The target is a KH domain-containing protein from Archaea, and the binder is a small three-helix-scale protein of 75 residues.

Target sequence: MKTPICELCGKTATLCSACRSKLKNGRITETDFRVATFLYQLNEGYNISGASFEHALDLGRVVLILTSGNVGLLIGKEGRVVSELSMHLGKKVRIAECSGDMKKTISDILLPVELLGINTVYTKDGECCRVRLPKAQIMRLPMDLDSLERILKSLLKKEVKLSLE
Starting binder: SRKKEIARAIVSLLLKALESGESKEAVGGALEKILKLEEVDDEIARTIQNEFGEEMIDKTPEELMEALRKFLENN

Modelled complex:
């Protein structure tokens, strides 16, 4: 199972010197640690050893968990694994695959809502990504629009404006 | 303001529909049609989604009604 902390730290819920250094320099967060250690605990019962966990973004009402593959293992049969994660974290949990195609990654986060497009807008205040969403469908989003803007800013590494069309 | 008046009108409509016994699914469908109106700009749409998105997806009709009532009391 791949996580941002080493296997020993994950299994024992401890921080070795290397993982502690990652926490201090911001390469991992406390949320990353909580998710990783819990996934090792779940692996004793749910057989998720093939799962991959890259990052967790705590957005207030939602925790977004990014994986590099095998999304189904983190969801589990009838959503049982993702439900266990949600109960452990005390928040809604969204699983998304972080692929090399950022547009696809964002599209997956938005399901069932369609991503209409991403456009770069250049202003005198700098570069901004305009993310276009269907206005009629925004109530189907799994998170509020403020949280979505924070997710997109983190993923795109740029300022983001949502355009509701 | 006009935008607050439009938002209040939408919220009042949704509340009345739920109180009359319409399902959350029916109310959601009606709201999607309302959101297509040009009078409902991005600011109004964001207000509705930020205020009621969770209740529409994850909460009971009763919890949604309570959220709608609180909005009308506070706005």
């Amino acid at each position: 199972m791949k996580t941002p902390i080493c296997e020993l730290c994950g299994k024992t819920a401890t921080l070795c010197s290397a993982c502690r250094s990652k926490l201090k320099n911001g390469r991992i967060t406390e949320t990353d640690f909580r998710v990783a250690t819990f996934l090792y605990q779940l692996n004793e019962g749910y057989n998720i050893s093939g799962a991959s966990f890259e990052h967790a973004l705590d957005l207030g009402r939602v925790v977004l968990i990014l994986t590099s593959g095998n999304v189904g293992l983190l969801i589990g049969k009838e959503g049982r694994v993702v439900s266990e994660l949600s109960m452990h974290l005390g928040k809604k949990v969204r699983i998304a695959e972080c692929s090399g195609d950022m547009k696809k990654t964002i599209s997956d986060i938005l399901l069932p809502v369609e991503l209409l497009g991403i456009n770069t807008v250049y202003t005198k205040d700098g570069e901004c990504c305009r993310v276009r969403l269907p206005k009629a469908q925004i109530m189907r989003l799994p998170m509020d629009l403020d949280s979505l803007e924070r997710i997109l800013k983190s993923l795109l590494k740029k300022e983001v404006k949502l355009s509701l069309e | 303001s006009r935008k607050k008046e439009i938002a209040r009108a939408i919220v009042s409509l949704l509340l009345k529909a739920l109180e009359s016994g319409e399902s959350k699914e029916a109310v959601g469908g009606a709201l999607e049609k309302i959101l297509k109106l040009e009078e409902v700009d991005d600011e109004i749409a964001r207000t509705i989604q930020n205020e009621f998105g969770e209740e529409m997806i994850d909460k009971t009709p009763e919890e949604l009604m309570e959220a709608l009532r609180k909005f009308l009391e506070n706005n």

Every structure and outcome below is computed, not measured, so real experiments could show different binding effects.

## Candidate 1: E54A

Can you explain how E54A, on the binder's third helix, changes binding to the target? It is predicted to improve it, so the mutation is carried forward. In the starting design, binder E54 forms a salt bridge with target R61. A54 has no steady contact with the target, yet R61 isn't abandoned: binder D58 swings its salt bridge from target K92 to R61, and binder I57 now rests against R61 too. A likely reason is that the smaller, uncharged alanine leaves R61 free for D58.

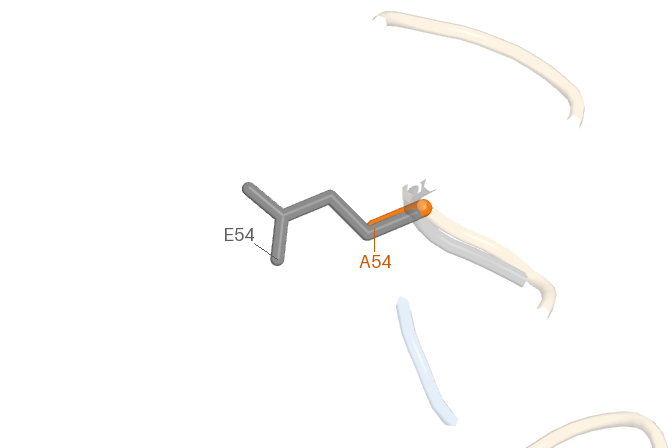
Close-up of E54A, old side chain gray and new one orange, with the old binder laid onto the new pose; no target residue is close enough to be drawn. Here and below, any dashes link polar atoms that lie close in one sampled model; some don't hold up in repeat predictions, and the text doesn't count them.

## Candidate 2: G53I and I57Q

Is binding better after G53I and I57Q, both on helix 3, or not? Better, according to the model, and both mutations join the best design so far. Binder G53 only grazes target M139, while I53 nestles against M139, L141, M143 and D144. Binder I57 leans on target R61. Q57 keeps that contact, and adds a hydrogen bond from its own backbone to R61 and one from its side chain to the backbone of L141. Glycine has no side chain to offer, so isoleucine probably fills space that was empty. The two changes arrive together, so this result can't divide the credit.

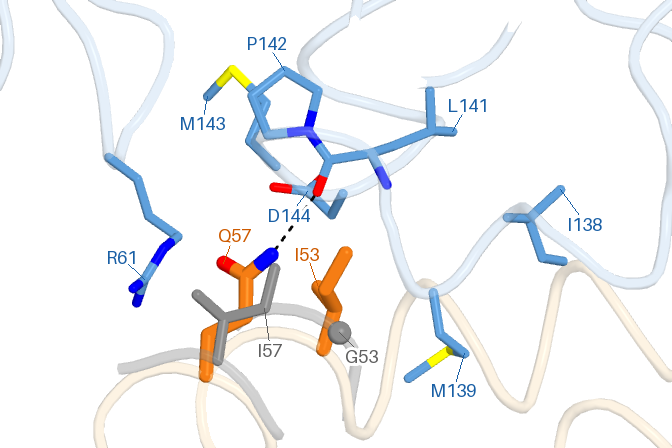
Close-up of G53I and I57Q, with target residues R61, I138, M139, L141, P142, M143 and D144.

## Candidate 3: V40Y and R46K

What would help us understand the effect of V40Y, in the loop before helix 3, and R46K, on helix 3, on how well the binder recognises the target? Predicted recognition suffers badly, and the best design so far stays as it was. There, V40 gives target K135 a backbone hydrogen bond. R46 lies against L145, forms salt bridges with D146 and E149, and hydrogen-bonds to the backbone of L162, despite having the like-charged K161 nearby. The model isn't sure how the new side chains sit, so their contacts can't explain the drop, nor can this pair show which mutation matters more.

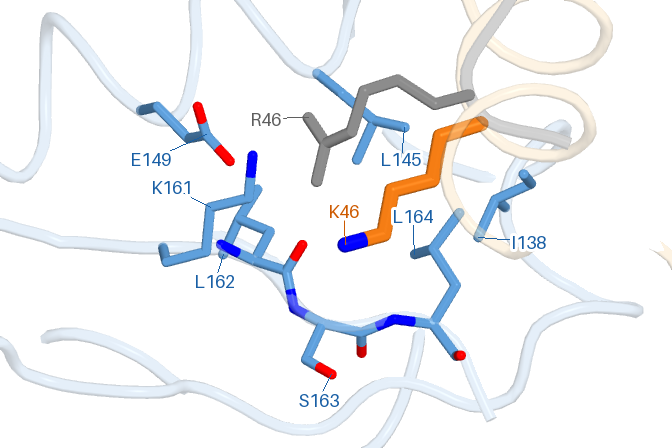
Close-up of R46K, laid onto the earlier design's pose, with target residues I138, L145, E149, K161, L162, S163 and L164.

## Candidate 4: L35F and D41F

If L35F, on helix 2, and D41F, in the loop after it, went into the binder, would the complex with the target be more or less stable? Much less stable, by prediction, so neither is kept. Binder L35 rests on target A136, and its backbone hydrogen-bonds to K135; D41 merely brushes K135. The placement of both phenylalanines is uncertain, so the contacts leave the result unexplained. Both mutations add bulk, and D41F also removes a negative charge close to a lysine, but nothing here separates their effects.

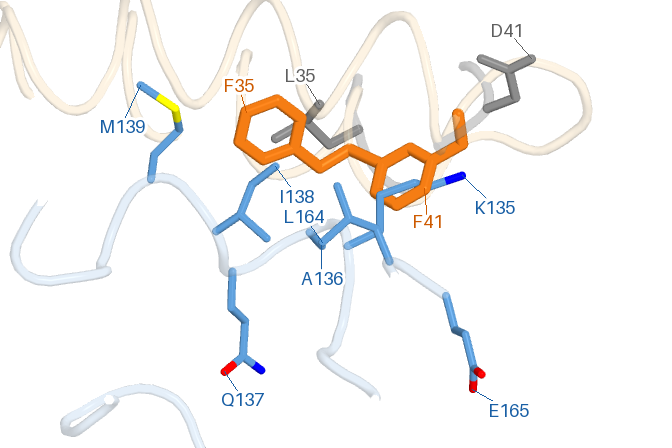
Close-up of L35F and D41F, laid onto the earlier design's pose, with target residues K135, A136, Q137, I138, M139, L164 and E165.

## Candidate 5: I53L

Does the binder bind the target better with I53L? No, the prediction is far worse, and I53 stays. Isoleucine and leucine have the same atoms and similar greasiness, but they branch at different points. Since I53 touches target M139, L141, M143 and D144 all at once, side-chain shape may matter here as much as hydrophobicity. That remains a guess, because the model gives no reliable placement for L53.

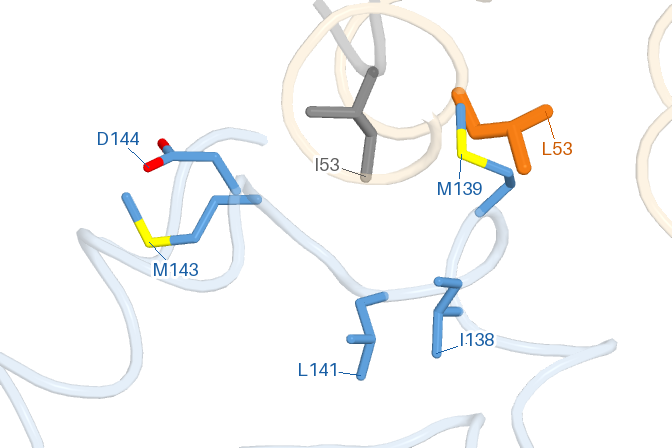
Close-up of I53L, laid onto the earlier design's pose, with target residues I138, M139, L141, M143 and D144.

## Candidate 6: A45I

Is A45I, near the start of helix 3, likely to hurt the interaction with the target? Yes, the model expects it to hurt a great deal, and A45 is retained. Binder A45 sits against target K135. I45 keeps that contact and adds I138 and L164, so on paper it gains. Elsewhere, though, the backbone hydrogen bond from binder Q57 to target R61 disappears. The larger side chain may be too bulky for this spot; more contact isn't automatically better contact.

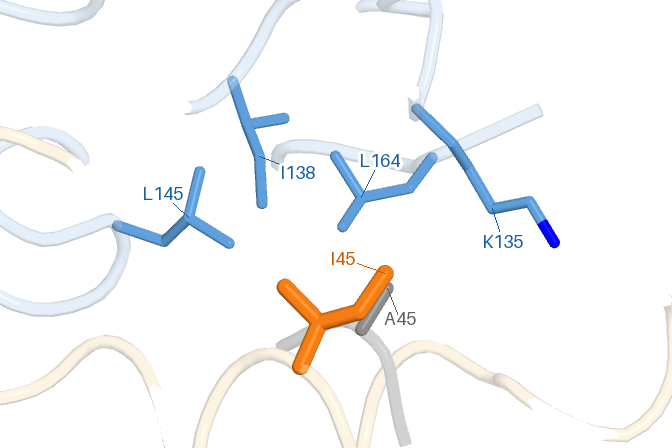
Close-up of A45I, with target residues K135, I138, L145 and L164.

## Candidate 7: D42E

How, does D42E, at the start of helix 3, change binding to the target? It is predicted to erode it severely, so D42 remains. The charge is unchanged, and E42 still hydrogen-bonds to the backbone of target L164, touching S163 as well. But the whole pose shifts. On helix 2, binder L31 loses M139, E32 loses its salt bridge with R140, and L35 loses A136. Glutamate is longer than aspartate, and that extra length may be what the close fit can't absorb.

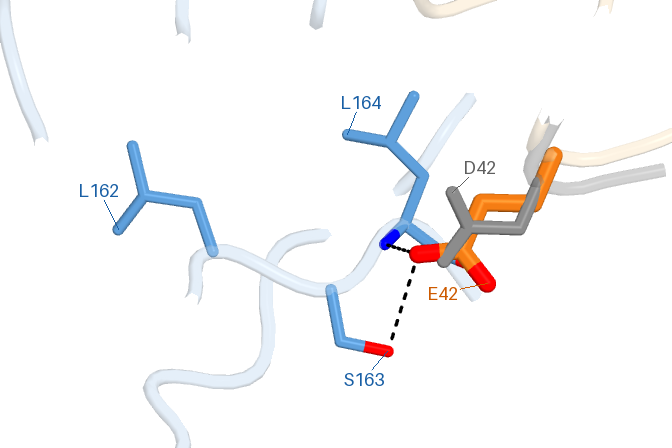
Close-up of D42E, with target residues L162, S163 and L164.

## Candidate 8: F52H

Is binding better after F52H, on helix 3, or not? Not; it is predicted to be much worse, and the mutation is dropped. Binder F52 only skims target M139, and H52 has no steady contact at all. The larger change is next door: binder N50 loses its hydrogen bonds to D146 and to the backbone of L145 and D146. New contacts from I48 to M139 and A54 to M143, plus a backbone hydrogen bond between E55 and L141, don't make up for it. Perhaps F52 mostly supports the binder itself, a role that suits a greasy side chain better than a polar one.

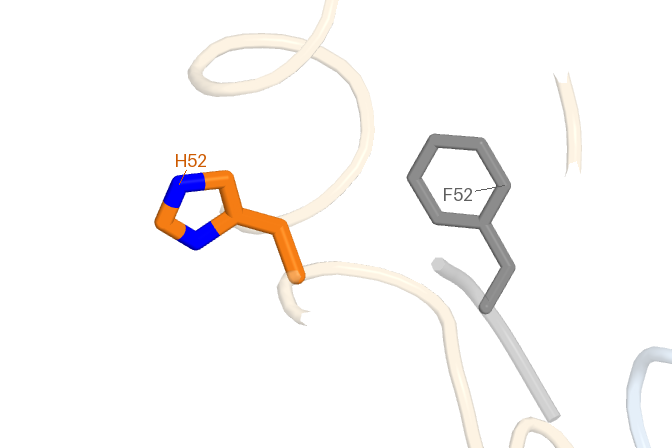
Close-up of F52H, with the old binder laid onto the new pose; no target residue is close enough to be drawn.

## Candidate 9: F52N

What does F52N, at the same position, do to how well the binder recognises the target? Predicted recognition again falls sharply, and F52 is kept. N52 has no steady target contact, and N50 loses the same hydrogen bonds to L145 and D146. In exchange, binder E55 meets P142, Q57 hydrogen-bonds to the backbone of R140, and D58 forms a salt bridge with K92. Asparagine is smaller and polar, so the loss again fits a need for a large hydrophobic side chain here.

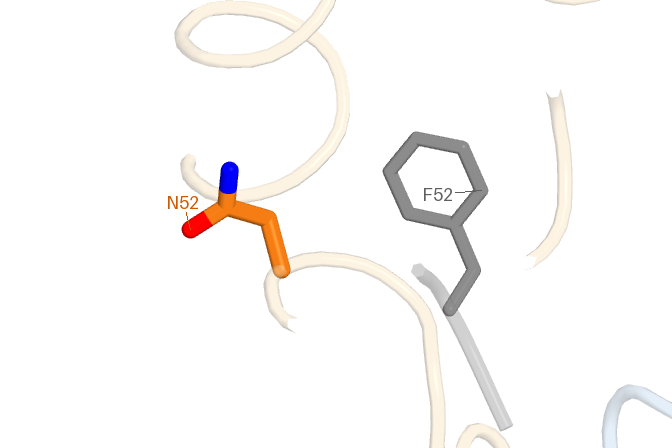
Close-up of F52N, with the old binder laid onto the new pose; no target residue is close enough to be drawn.

## Candidate 10: D58Q

With D58Q in place, on helix 3, would the complex be more or less stable? Far less stable, the model predicts, so D58 stays. Binder D58 holds target R61 through a salt bridge, whereas Q58 scarcely reaches it. Binder Q57 also lets go of R61, and I53 loses M139. Glutamine carries no charge, so it can't replace the salt bridge, which probably contributes to the decline.

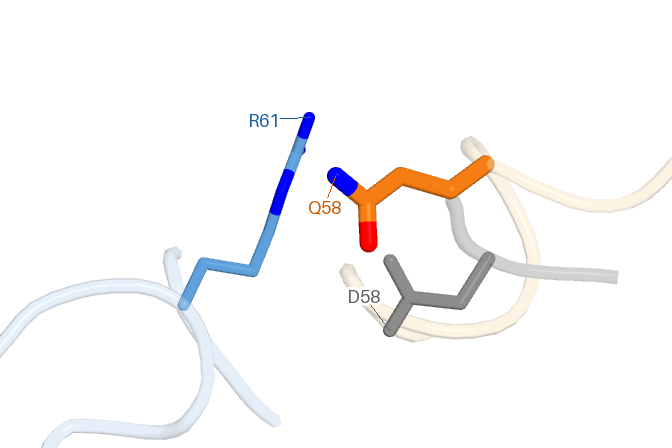
Close-up of D58Q, with target residue R61.

## Candidate 11: I53W

Does the binder bind the target better with I53W? No, worse by prediction, though the fall is smaller than with I53L; I53 is kept. W53 still touches target M139, M143 and D144, swaps its packing against L141 for P142, and hydrogen-bonds to the backbone of L141. Around it, binder R46 loses its salt bridge with D146, and Q57 loses both its packing against R61 and its own hydrogen bond to the L141 backbone. Tryptophan's much greater size may disturb these neighbours.

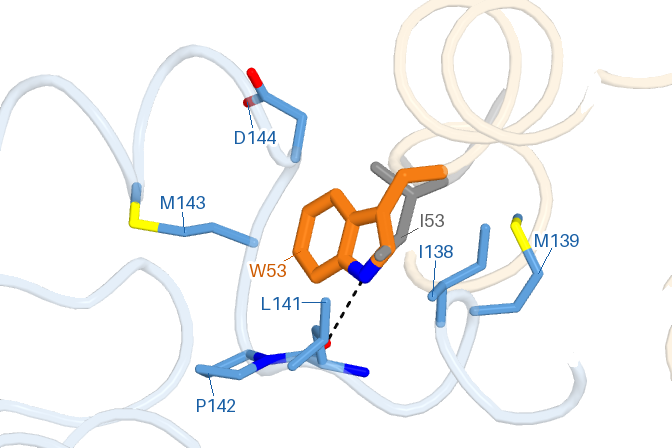
Close-up of I53W, with target residues I138, M139, L141, P142, M143 and D144.

## Candidate 12: R46K

Is R46K, now on its own, likely to hurt the interaction with the target? Yes, and by a wide margin in the prediction, so R46 stays. This shows that R46K alone is enough for a large loss, while the part V40Y played earlier remains unknown. Lysine keeps the positive charge but has fewer groups for hydrogen bonding, so it may not serve D146, E149 and the L162 backbone together as arginine does. The placement of K46 is too uncertain to confirm this.

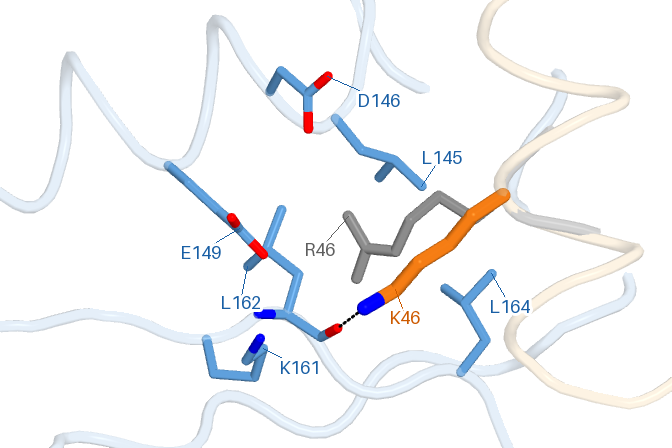
Close-up of R46K, with target residues L145, D146, E149, K161, L162 and L164.

## Candidate 13: D42Y and F52N

How do D42Y and F52N together change binding to the target? They are predicted to weaken it greatly, and neither is adopted. Y42 still touches target L164, but its hydrogen bond goes to the backbone of L162 instead. Binder R46 loses its own bond to that backbone, while moving away from K161. N52 has no steady contact, and N50 loses the D146 backbone. Binder E55 does gain a salt bridge with R61. F52N is already very damaging alone, so the effect of D42Y can't be judged.

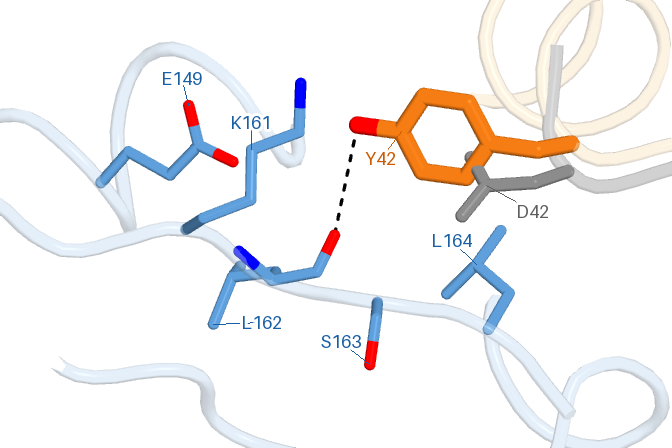
Close-up of D42Y, with target residues E149, K161, L162, S163 and L164.

## Candidate 14: E32L

Is binding better after E32L, on helix 2, or not? It is much worse in the prediction, and E32 remains. Binder E32 forms a salt bridge with target R140. Leucine has no charge and can't form one, which is a plausible reason for the loss, although the model places L32 without confidence.

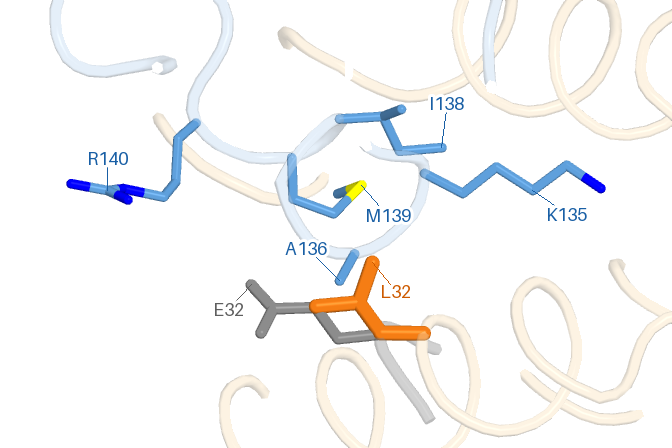
Close-up of E32L, with target residues K135, A136, I138, M139 and R140.

## Candidate 15: I53G

What happens to recognition of the target when I53G takes position 53 back to glycine? It is predicted to suffer heavily, so I53 stays. G53 only grazes M139, and the contacts with L141, M143 and D144 vanish; binder I48 regains M139, which isn't enough. With Q57 still present, this isolates the value of I53: the lost side chain probably leaves a gap.

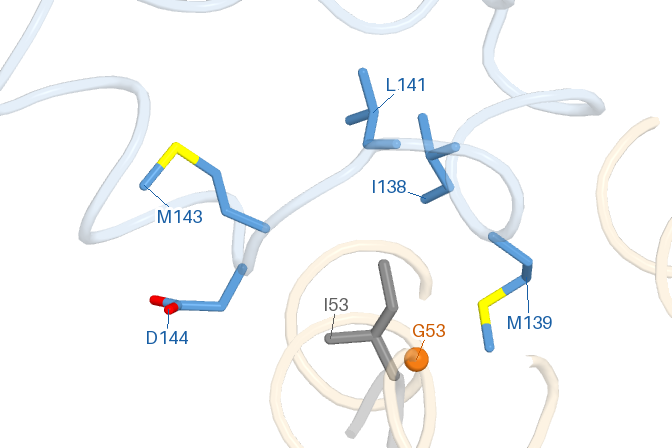
Close-up of I53G, with target residues I138, M139, L141, M143 and D144.

## Candidate 16: L31M

If L31M, on helix 2, went into the binder, would the complex be more or less stable? About equally stable, by prediction, so the best design so far keeps L31. M31 touches target M139 more lightly than L31 does. Binder Q57 and D58 also lose their bonds to R61, so the contacts alone don't explain why the outcome holds steady. Both side chains are hydrophobic and similar in size, which may help.

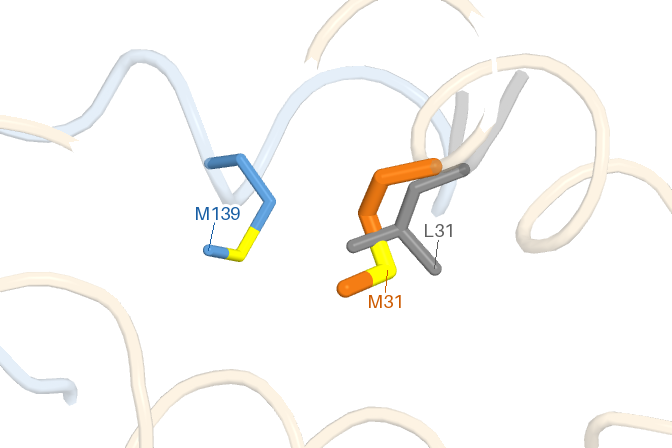
Close-up of L31M, with target residue M139.

## The best design and what the target wants

The overall best is the starting design with E54A, G53I and I57Q, predicted to bind far better than the start.

Final binder: SRKKEIARAIVSLLLKALESGESKEAVGGALEKILKLEEVDDEIARTIQNEFIAEMQDKTPEELMEALRKFLENN

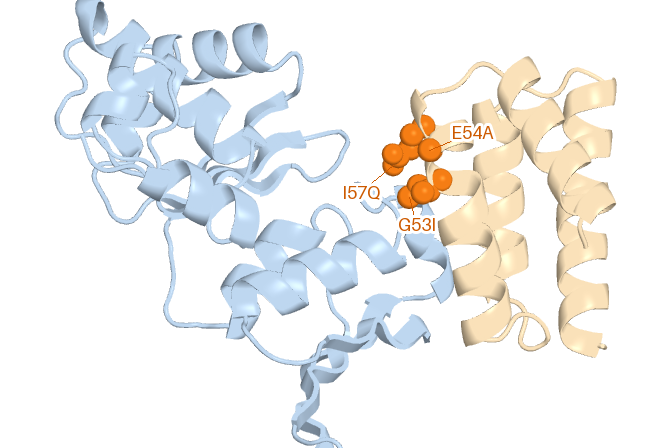
The whole final complex, target pale blue and binder pale orange, with the side chains that differ from the start as orange spheres.

The predictions favor a binder whose third helix does most of the work. Position 53 wants isoleucine: glycine, leucine and tryptophan all do worse. Position 46 wants arginine, not lysine, facing D146 and E149. Position 42 favors aspartate over the longer glutamate; tyrosine was never tested alone. Position 45 favors small alanine over isoleucine, and position 52 a phenylalanine, even though it hardly meets the target.

Charge should be placed with care. E32 opposite R140 and D58 opposite R61 both outperform uncharged replacements, yet L31M loses the D58 bond at little predicted cost, so one contact is not a verdict. At position 54, alanine beats glutamate. Q57 arrives only alongside I53, so its own value is open.

Q49 and N50 reach the target's backbone around I138 to D146 with polar side chains. Neither was varied, but N50's bonds fade in both single F52 mutants. On helix 2, L31 tolerates methionine. The backbones of L35, L37 and V40 meet K135; the changes tried at 35, 40 and 41 came only in losing pairs, so their separate effects are unknown.

What to avoid, then, is extra bulk at 45, lost charge at 32 or 58, and polar side chains at 52.